Mutating a nanobody against copper resistance protein CopC

Target, bacterial CopC: MNTSNLLLKICSVTLLSGLLSIGNVSATDKPAIQFAPGKTSATVTGEIMGMDRDIYPIVAKAGQTMRVVAKNRYKLVLFHIQLPGAEGKYLPKAGEEDDANAWEGKLPVDGKYLIIVGAMRGKDSKYSLQVDIK

Starting nanobody, numbered sequentially rather than by an antibody scheme: EVQLVESGGGLVQPGGSLTLSCAASGFSIRDYDLAWYRQAPGKKRELVAGIYSYGPTAYMDSVKGRFTISRDNAKNSVYLQMNSLRAEDTAVYYCAASVIRNGKAIKYWGQGTLVTVSS

Predicted starting complex, target first:
């Protein structure tokens, strides 16, 4: 599916709907993290603007060990890791109050985990995110 | 229909105070990250203050100690108390609410309210 075509359709509808109280319904999601053939590690980069979140889906299986590291010059970038199919439920020590910038653990279930990246204090922050599964 | 409607902007002298309000309709703000952004002419929109849904606040450095964000879930509203206003605070101020839903970060914006700080 071409995301540029979807955005053009959304823009057309917005123009026809009028000028006041126009909601911005754009979503800021990222492609699922996938490893190159023969690799068990990937690194992605991004920038958190204000209080935005970057969301990285990753498919994994129960019993695998996952390691996640976010690097940022001022150590202001952190993440949460949400369990598959379970809004508001997070891996231990990777929840909303844990302020994780590094995490390693054994995965409890099969499915699509969400690595949710944000910045402390709402400060614009460039980062790299390295994910390993073995 | 989700709406955010700001009010409380206006003309104020340097050193003065204003309270901005943002009323939400079409959703409950309880589970949302809430923020005030601003945009001055010729500048990009920047975060002024925010409250994450799980509690912590964030402020840009130049407003710390002068501005306070607060939320009132019962009134479905978010506020920005602006004290000790300066000319550089002149901007259009926007309320924003964001949530993660179905694996996506979704953000809603208000229409903006103008704050002018001038002698």
């Amino acid at each position: 599916m071409n995301t540029s075509n979807l955005l053009l359709k959304i823009c057309s509808v917005t123009l026809l709907s009028g000028l006041l109280s126009i909601g911005n319904v754009s979503a800021t999601d990222k492609p699922a993290i996938q490893f190159a053939p023969g690799k068990t590690s990937a690194t992605v980069t991004g920038e958190i603007m204000g209080m935005d979140r970057d969301i990285y889906p990753i498919v994994a299986k129960a019993g695998q060990t996952m390691r996640v590291v976010a690097k940022n010059r001022y150590k202001l970038v952190l993440f949460h890791i949400q369990l598959p199919g379970a809004e508001g439920k997070y891996l231990p020590k990777a929840g909303e109050e844990d302020d994780a910038n590094a995490w390693e653990g054994k995965l409890p279930v099969d499915g699509k985990y969400l690595i949710i990246v944000g910045a402390m204090r709402g400060k614009d922050s460039k980062y790299s995110l390295q994910v390993d599964i073995k | 229909e989700v709406q955010l409607v700001e009010s409380g902007g206006g003309l104020v002298q340097p050193g003065g105070s204003l309270t901005l309000s943002c009323a939400a309709s079409g959703f409950s703000i309880r589970d949302y990250d809430l923020a005030w952004y601003r945009q001055a002419p010729g500048k990009k929109r920047e975060l002024v203050a925010g409250i994450y849904s799980y509690g912590p606040t964030a402020y840009m450095d130049s407003v710390k100690g002068r501005f306070t964000i607060s939320r009132d879930n019962a009134k479905n509203s978010v506020y920005l108390q602006m004290n000790s206003l300066r000319a550089e605070d002149t901007a259009v101020y926007y309320c924003a609410a964001s949530v993660i839903r179905n694996g996506k970060a979704i953000k809603y914006w208000g229409q903006g309210t103008l704050v002018t700080v001038s002698s």

All structures and outcomes here are computed predictions, and real binding may differ.

Round 1. The nanobody's Tyr52, in CDR2, rests against target Met51 and Arg53 and hydrogen-bonds to the backbone of target Ala119. Arg101, in CDR3, grazes target Glu87. Is Tyr52→Phe + Arg101→Asn an improvement over the starting design? Result: No, it is a predicted step backward. The pose shifts, Phe52 keeps only the Met51 contact, and Asn101 still grazes Glu87. The missing hydroxyl is a plausible cause.

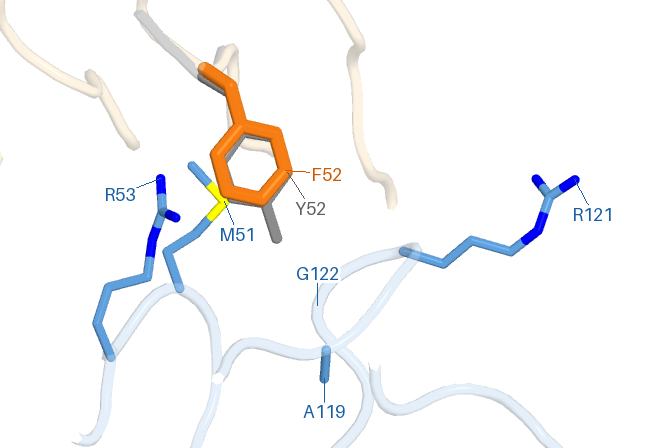
Tyr52→Phe near target Met51, Arg53 and Ala119, with the old side chain gray, the new one orange and target residues blue. These views use one predicted model apiece and draw its polar contacts as dashes; a bond that most other predictions lack is treated as absent in the text.

Round 2. At the same two positions, does Tyr52→Arg + Arg101→Leu compromise binding? Result: No, predicted binding is about the same, and the running best stays. Arg52 touches target Met51 and Arg53 and hydrogen-bonds to the Met51 backbone. Leu101 grazes target Glu87, while binder Asp33 loses contact with Met51. The new bond may replace tyrosine's, despite the like charge of Arg53 nearby.

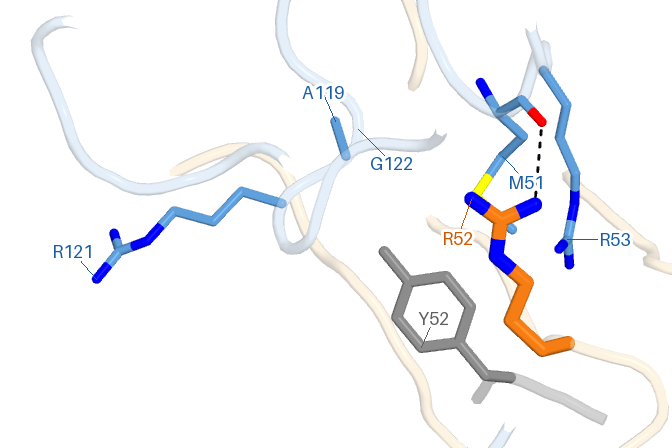
Tyr52→Arg near target Met51 and Arg53.

Round 3. Tyr59, in CDR2 with Tyr52, only brushes target Arg121. Does the Tyr52→Ser + Tyr59→Pro variant bind less or more avidly than the running best? Result: Far less avidly, by prediction. No reliable pose emerges, so contacts cannot explain it. Serine may be too short to reach the target backbone, and proline may distort the binder's own.

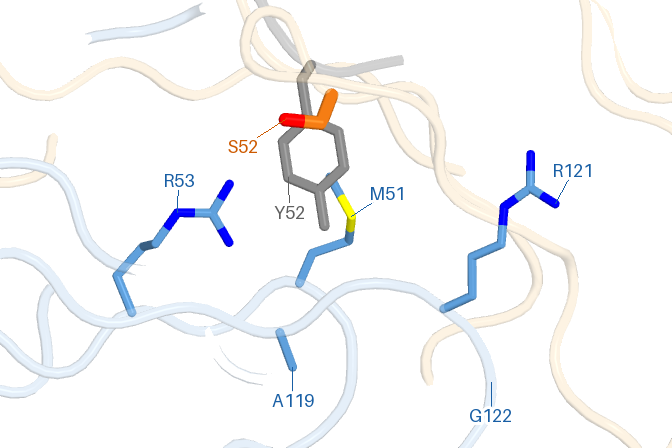
Tyr52→Ser near target Met51 and Ala119.

Round 4. Asp33, in CDR1, touches target Met51 and forms a salt bridge with target Arg53. Lys104, in CDR3, skims target Asp29 and Ile55. Which way does Asp33→Phe + Lys104→Met shift affinity? Result: Downward; predicted affinity drops sharply. The variant cannot be placed with confidence, though giving up a charge pair for a bulky ring could be costly.

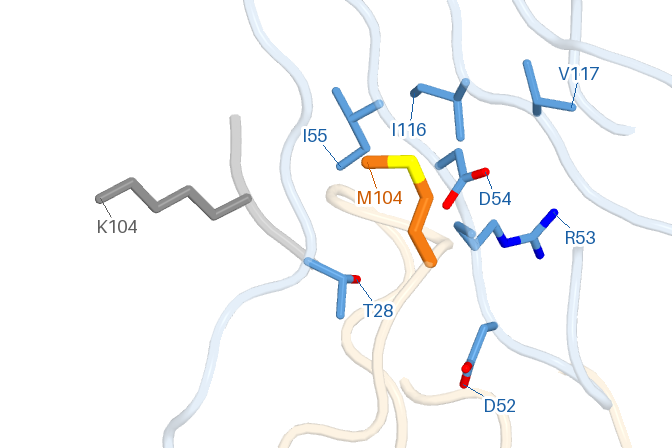
Lys104→Met, overlaid on the earlier pose, near target Thr28, Arg53 and Ile55.

Round 5. Ser53, in CDR2, lightly touches target Glu96, as Ala105, in CDR3, does target Ser26, Thr28, Arg53 and Ile55. Is binding increased, decreased or unchanged by Ser53→Lys + Ala105→Phe? Result: Increased in the model, and this becomes the running best. Lys53 forms a salt bridge with Glu96, while Phe105 lies against target Asp52 and Arg53 and pairs backbones with Thr28. In the shifted pose, binder Tyr54 trades target His80 for Glu97, Lys107 pairs backbones with target Ser26, and Tyr108 meets target Val25. Binder Tyr37 loses its bond to target Met51. Both the charge pair and the broader CDR3 contact may contribute.

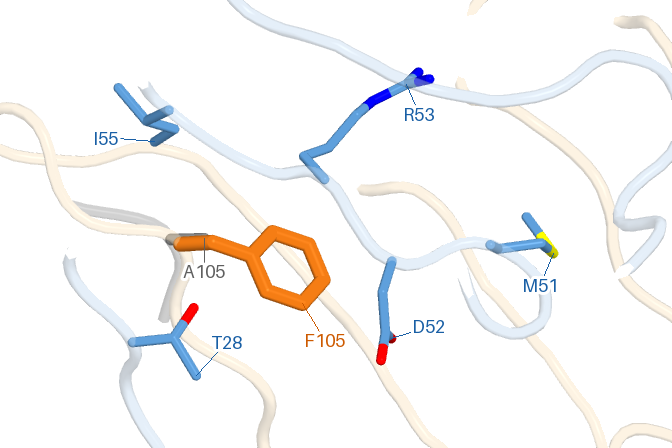
Ala105→Phe near target Thr28, Asp52 and Arg53.

Round 6. Tyr54, in CDR2, now rests on target Glu96 and Glu97, and Lys104 on target Asp29. What does Tyr54→Leu + Lys104→Arg mean for target engagement? Result: Stronger engagement is predicted, and both mutations are kept. Leu54 touches only Glu96, while Arg104 forms a salt bridge with Asp29. Arginine's broad charged tip may reach that carboxylate better than lysine does.

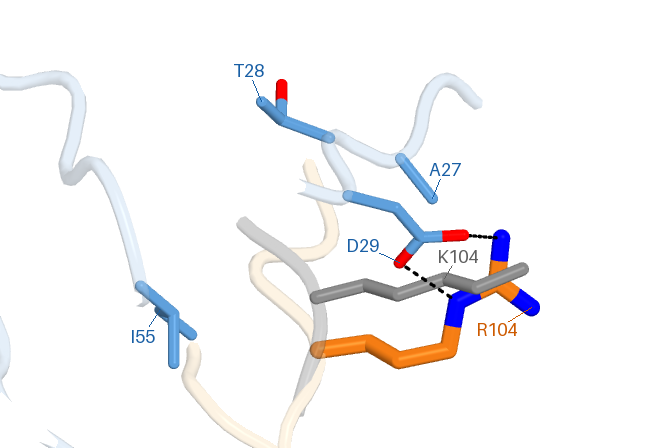
Lys104→Arg near target Asp29 and Ile55.

Round 7. Arg104 pairs with target Asp29, and Phe105 contacts target Thr28, Asp52 and Arg53. Is Arg104→Asn + Phe105→Tyr an improvement over the running best? Result: No, it is a large predicted step backward. Asn104 merely skims target Asp29 and Ile55. Tyr105 touches target Thr28, Asp52, Arg53 and Ile55 and hydrogen-bonds to Asp52, but loses the backbone bond to Thr28. Its new contacts apparently cannot make up for that bond and the salt bridge.

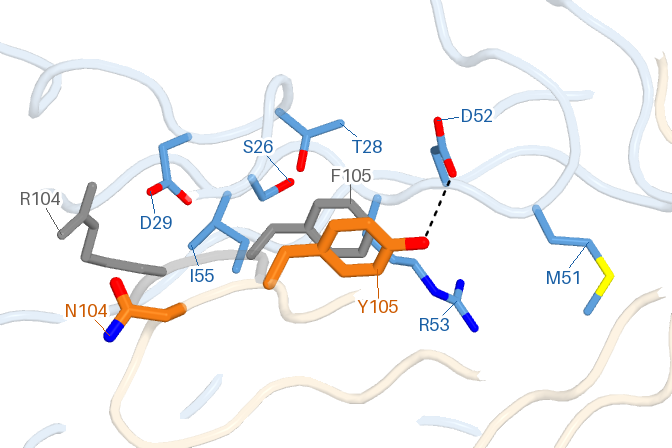
Arg104→Asn + Phe105→Tyr near target Thr28, Asp29 and Asp52.

Round 8. Ile29, in CDR1, has no lasting target contact, while Ile100, in CDR3, sits against target Arg53, Ile55 and Ile116. Does Ile29→Val + Ile100→Val compromise binding? Result: It doesn't; it strengthens predicted binding, and both valines carry forward. Val29 remains off the interface and Val100 keeps the same partners, so the contacts leave the gain unexplained.

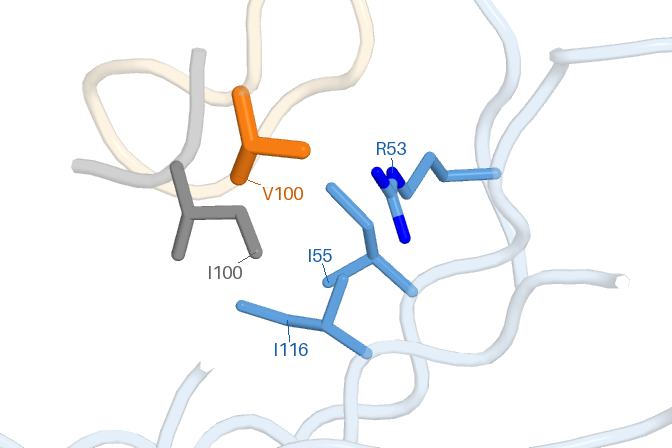
Ile100→Val near target Arg53, Ile55 and Ile116.

Round 9. Leu54 touches target Glu96, and the Phe105 ring covers target Asp52 and Arg53. Does the Leu54→Phe + Phe105→Ser variant bind less or more avidly than the running best? Result: Much less avidly, in the model. Phe54 adds target Glu97. Ser105 keeps Arg53 and the backbone bond to target Thr28 but loses Asp52, and binder Asp33 leaves target Met51. Position 105 seems to need bulk as well as backbone pairing, though Phe54 may share the blame.

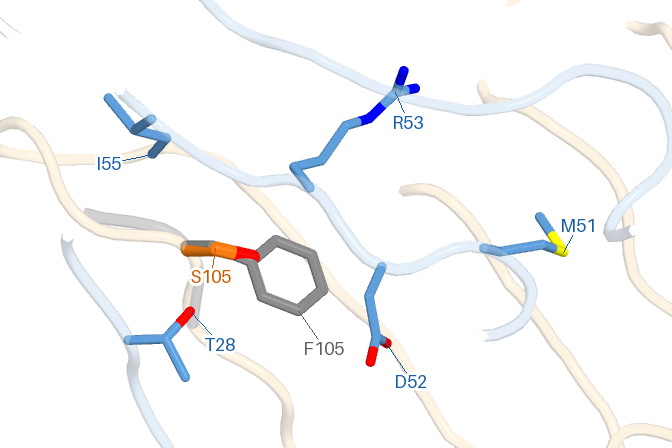
Phe105→Ser near target Thr28, Asp52 and Arg53.

Round 10. Tyr52 now touches target Met51 and bonds to the target backbone at Ala119 and Gly122. Tyr108, in CDR3, rests on target Val25. Which way does Tyr52→Leu + Tyr108→Phe shift affinity? Result: Downward; affinity is expected to fall steeply. The Met51 and Val25 contacts survive, but Leu52 makes neither hydrogen bond, which is the likelier cause. Separating binder Lys64 from the like-charged target Lys123 does not compensate.

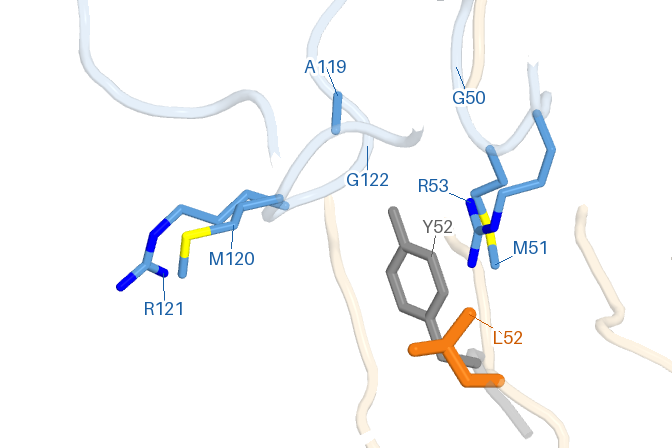
Tyr52→Leu near target Met51, Ala119 and Gly122.

Round 11. Thr57, in CDR2, has no regular target partner, and Asn102, in CDR3, bonds through its backbone to target Glu87. Is binding increased, decreased or unchanged by Thr57→Leu + Asn102→Gly? Result: Essentially unchanged by prediction, so neither is kept. Leu57 just brushes target Arg121. Gly102 preserves the bond, which appears not to need a side chain.

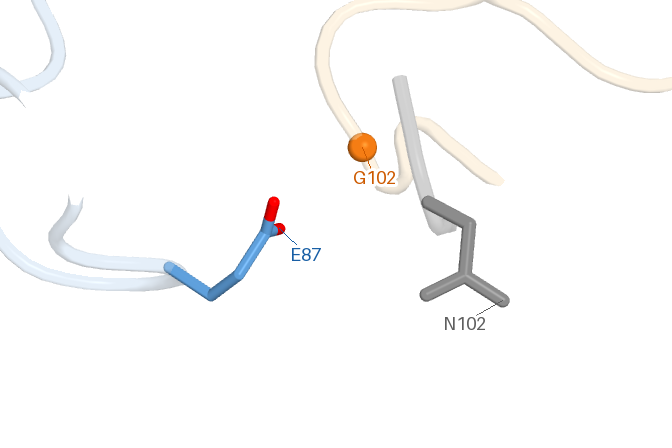
Asn102→Gly near target Glu87.

Round 12. Leu34, in CDR1, grazes target Met51, and Asn102 bonds to target Glu87. What does Leu34→Gly + Asn102→Tyr mean for target engagement? Result: Little change is predicted, and the running best stands. Gly34 and Tyr102 repeat the old contacts, suggesting that neither side chain contributes much to the interface.

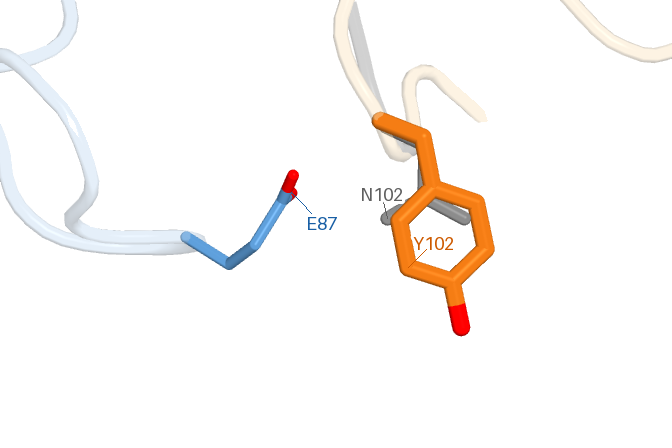
Asn102→Tyr near target Glu87.

Round 13. Phe105 lies on target Asp52 and Arg53, while Lys107, in CDR3, forms a salt bridge with that Asp52 and pairs backbones with target Ser26. Is Phe105→Asp + Lys107→Tyr an improvement over the running best? Result: No, it is a major predicted setback. There is no dependable pose to inspect, but adding a negative charge and removing a positive one beside Asp52 could turn attraction into repulsion.

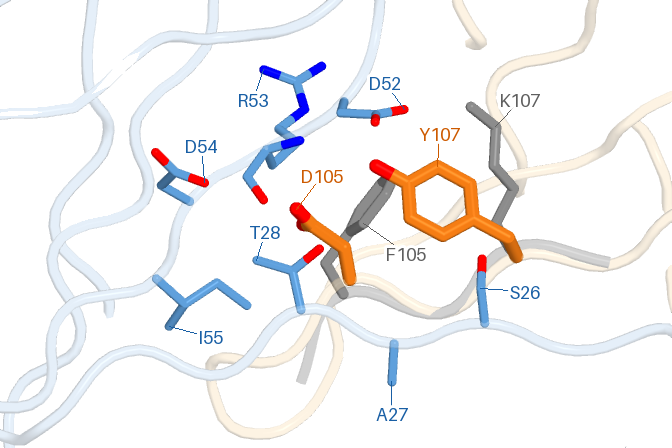
Phe105→Asp + Lys107→Tyr, overlaid on the earlier pose, near target Ser26, Asp52 and Arg53.

Round 14. Tyr52 bonds to target Ala119 and Gly122, and Lys107 pairs with target Asp52. Does Tyr52→Thr + Lys107→Gln compromise binding? Result: Yes, predicted binding is badly compromised. Thr52 loses both bonds and scarcely reaches target Met51. Gln107 keeps the backbone bond to target Ser26 but not the salt bridge. Either loss could matter, even though binder Tyr37 regains its bond to Met51.

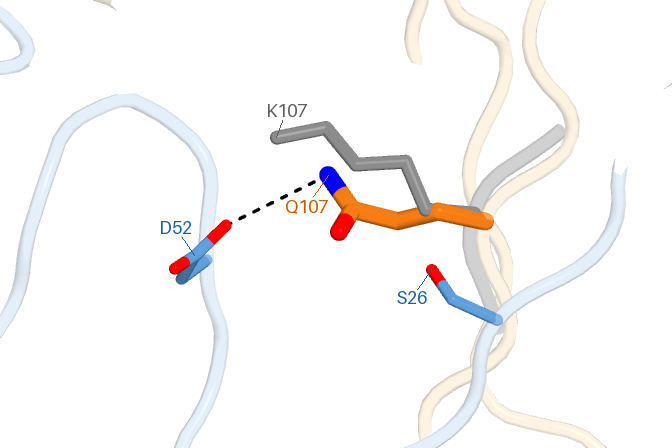
Lys107→Gln near target Ser26 and Asp52.

Round 15. Gly50, in CDR2, skims target Met51, and Asn102 bonds to target Glu87. Does the Gly50→Met + Asn102→Glu variant bind less or more avidly than the running best? Result: Less avidly, by prediction. Target Met51 gains binder Met50, Ala35 and Tyr37 as partners but loses Asp33, Leu47 and Tyr52. Glu102 keeps the backbone bond. The added bulk may push Met51 from its seat, or Glu102 may repel Glu87.

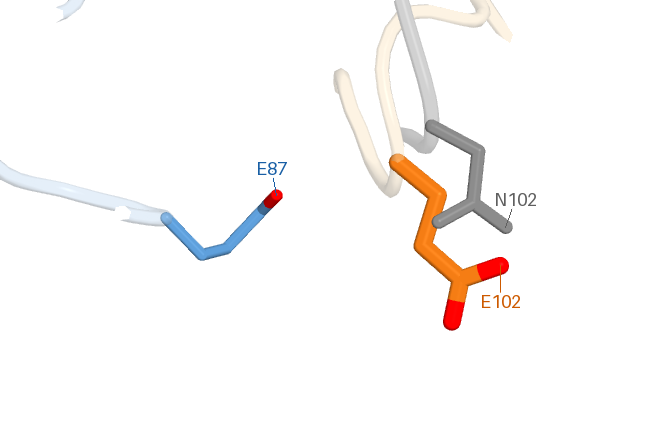
Asn102→Glu near target Glu87.

The overall best comes from round 8 and is predicted to bind far better than the start. It carries Ile29→Val + Ser53→Lys + Tyr54→Leu + Ile100→Val + Lys104→Arg + Ala105→Phe.

Final nanobody: EVQLVESGGGLVQPGGSLTLSCAASGFSVRDYDLAWYRQAPGKKRELVAGIYKLGPTAYMDSVKGRFTISRDNAKNSVYLQMNSLRAEDTAVYYCAASVVRNGRFIKYWGQGTLVTVSS

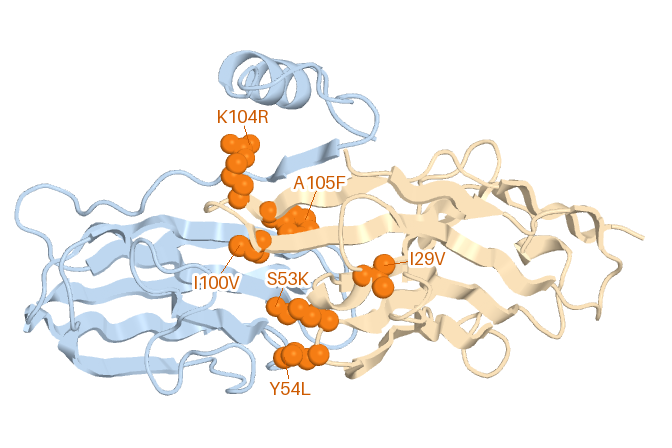
The final complex, with the target pale blue, the binder pale orange and mutated side chains as orange spheres.

What does CopC want from a binder? The predictions favor complementary charges: binder Asp33 against target Arg53, and binder Lys53, Arg104 and Lys107 against target Glu96, Asp29 and Asp52, respectively. Binder position 52 suits a long side chain that touches target Met51 and hydrogen-bonds to the target backbone, as tyrosine does and arginine did in the starting design. In CDR3, they favor valine at 100 against target Ile55 and Ile116, phenylalanine at 105 over target Asp52 and Arg53, and backbone pairing with target Ser26 and Thr28. Position 102 accepts small or large neutral side chains.

The predictions disfavor short or purely nonpolar residues at binder position 52, replacing Phe105, removing the salt bridges, and possibly bulk at 50 or an acid at 102. Because every mutation comes paired with another, each single-position preference remains an inference.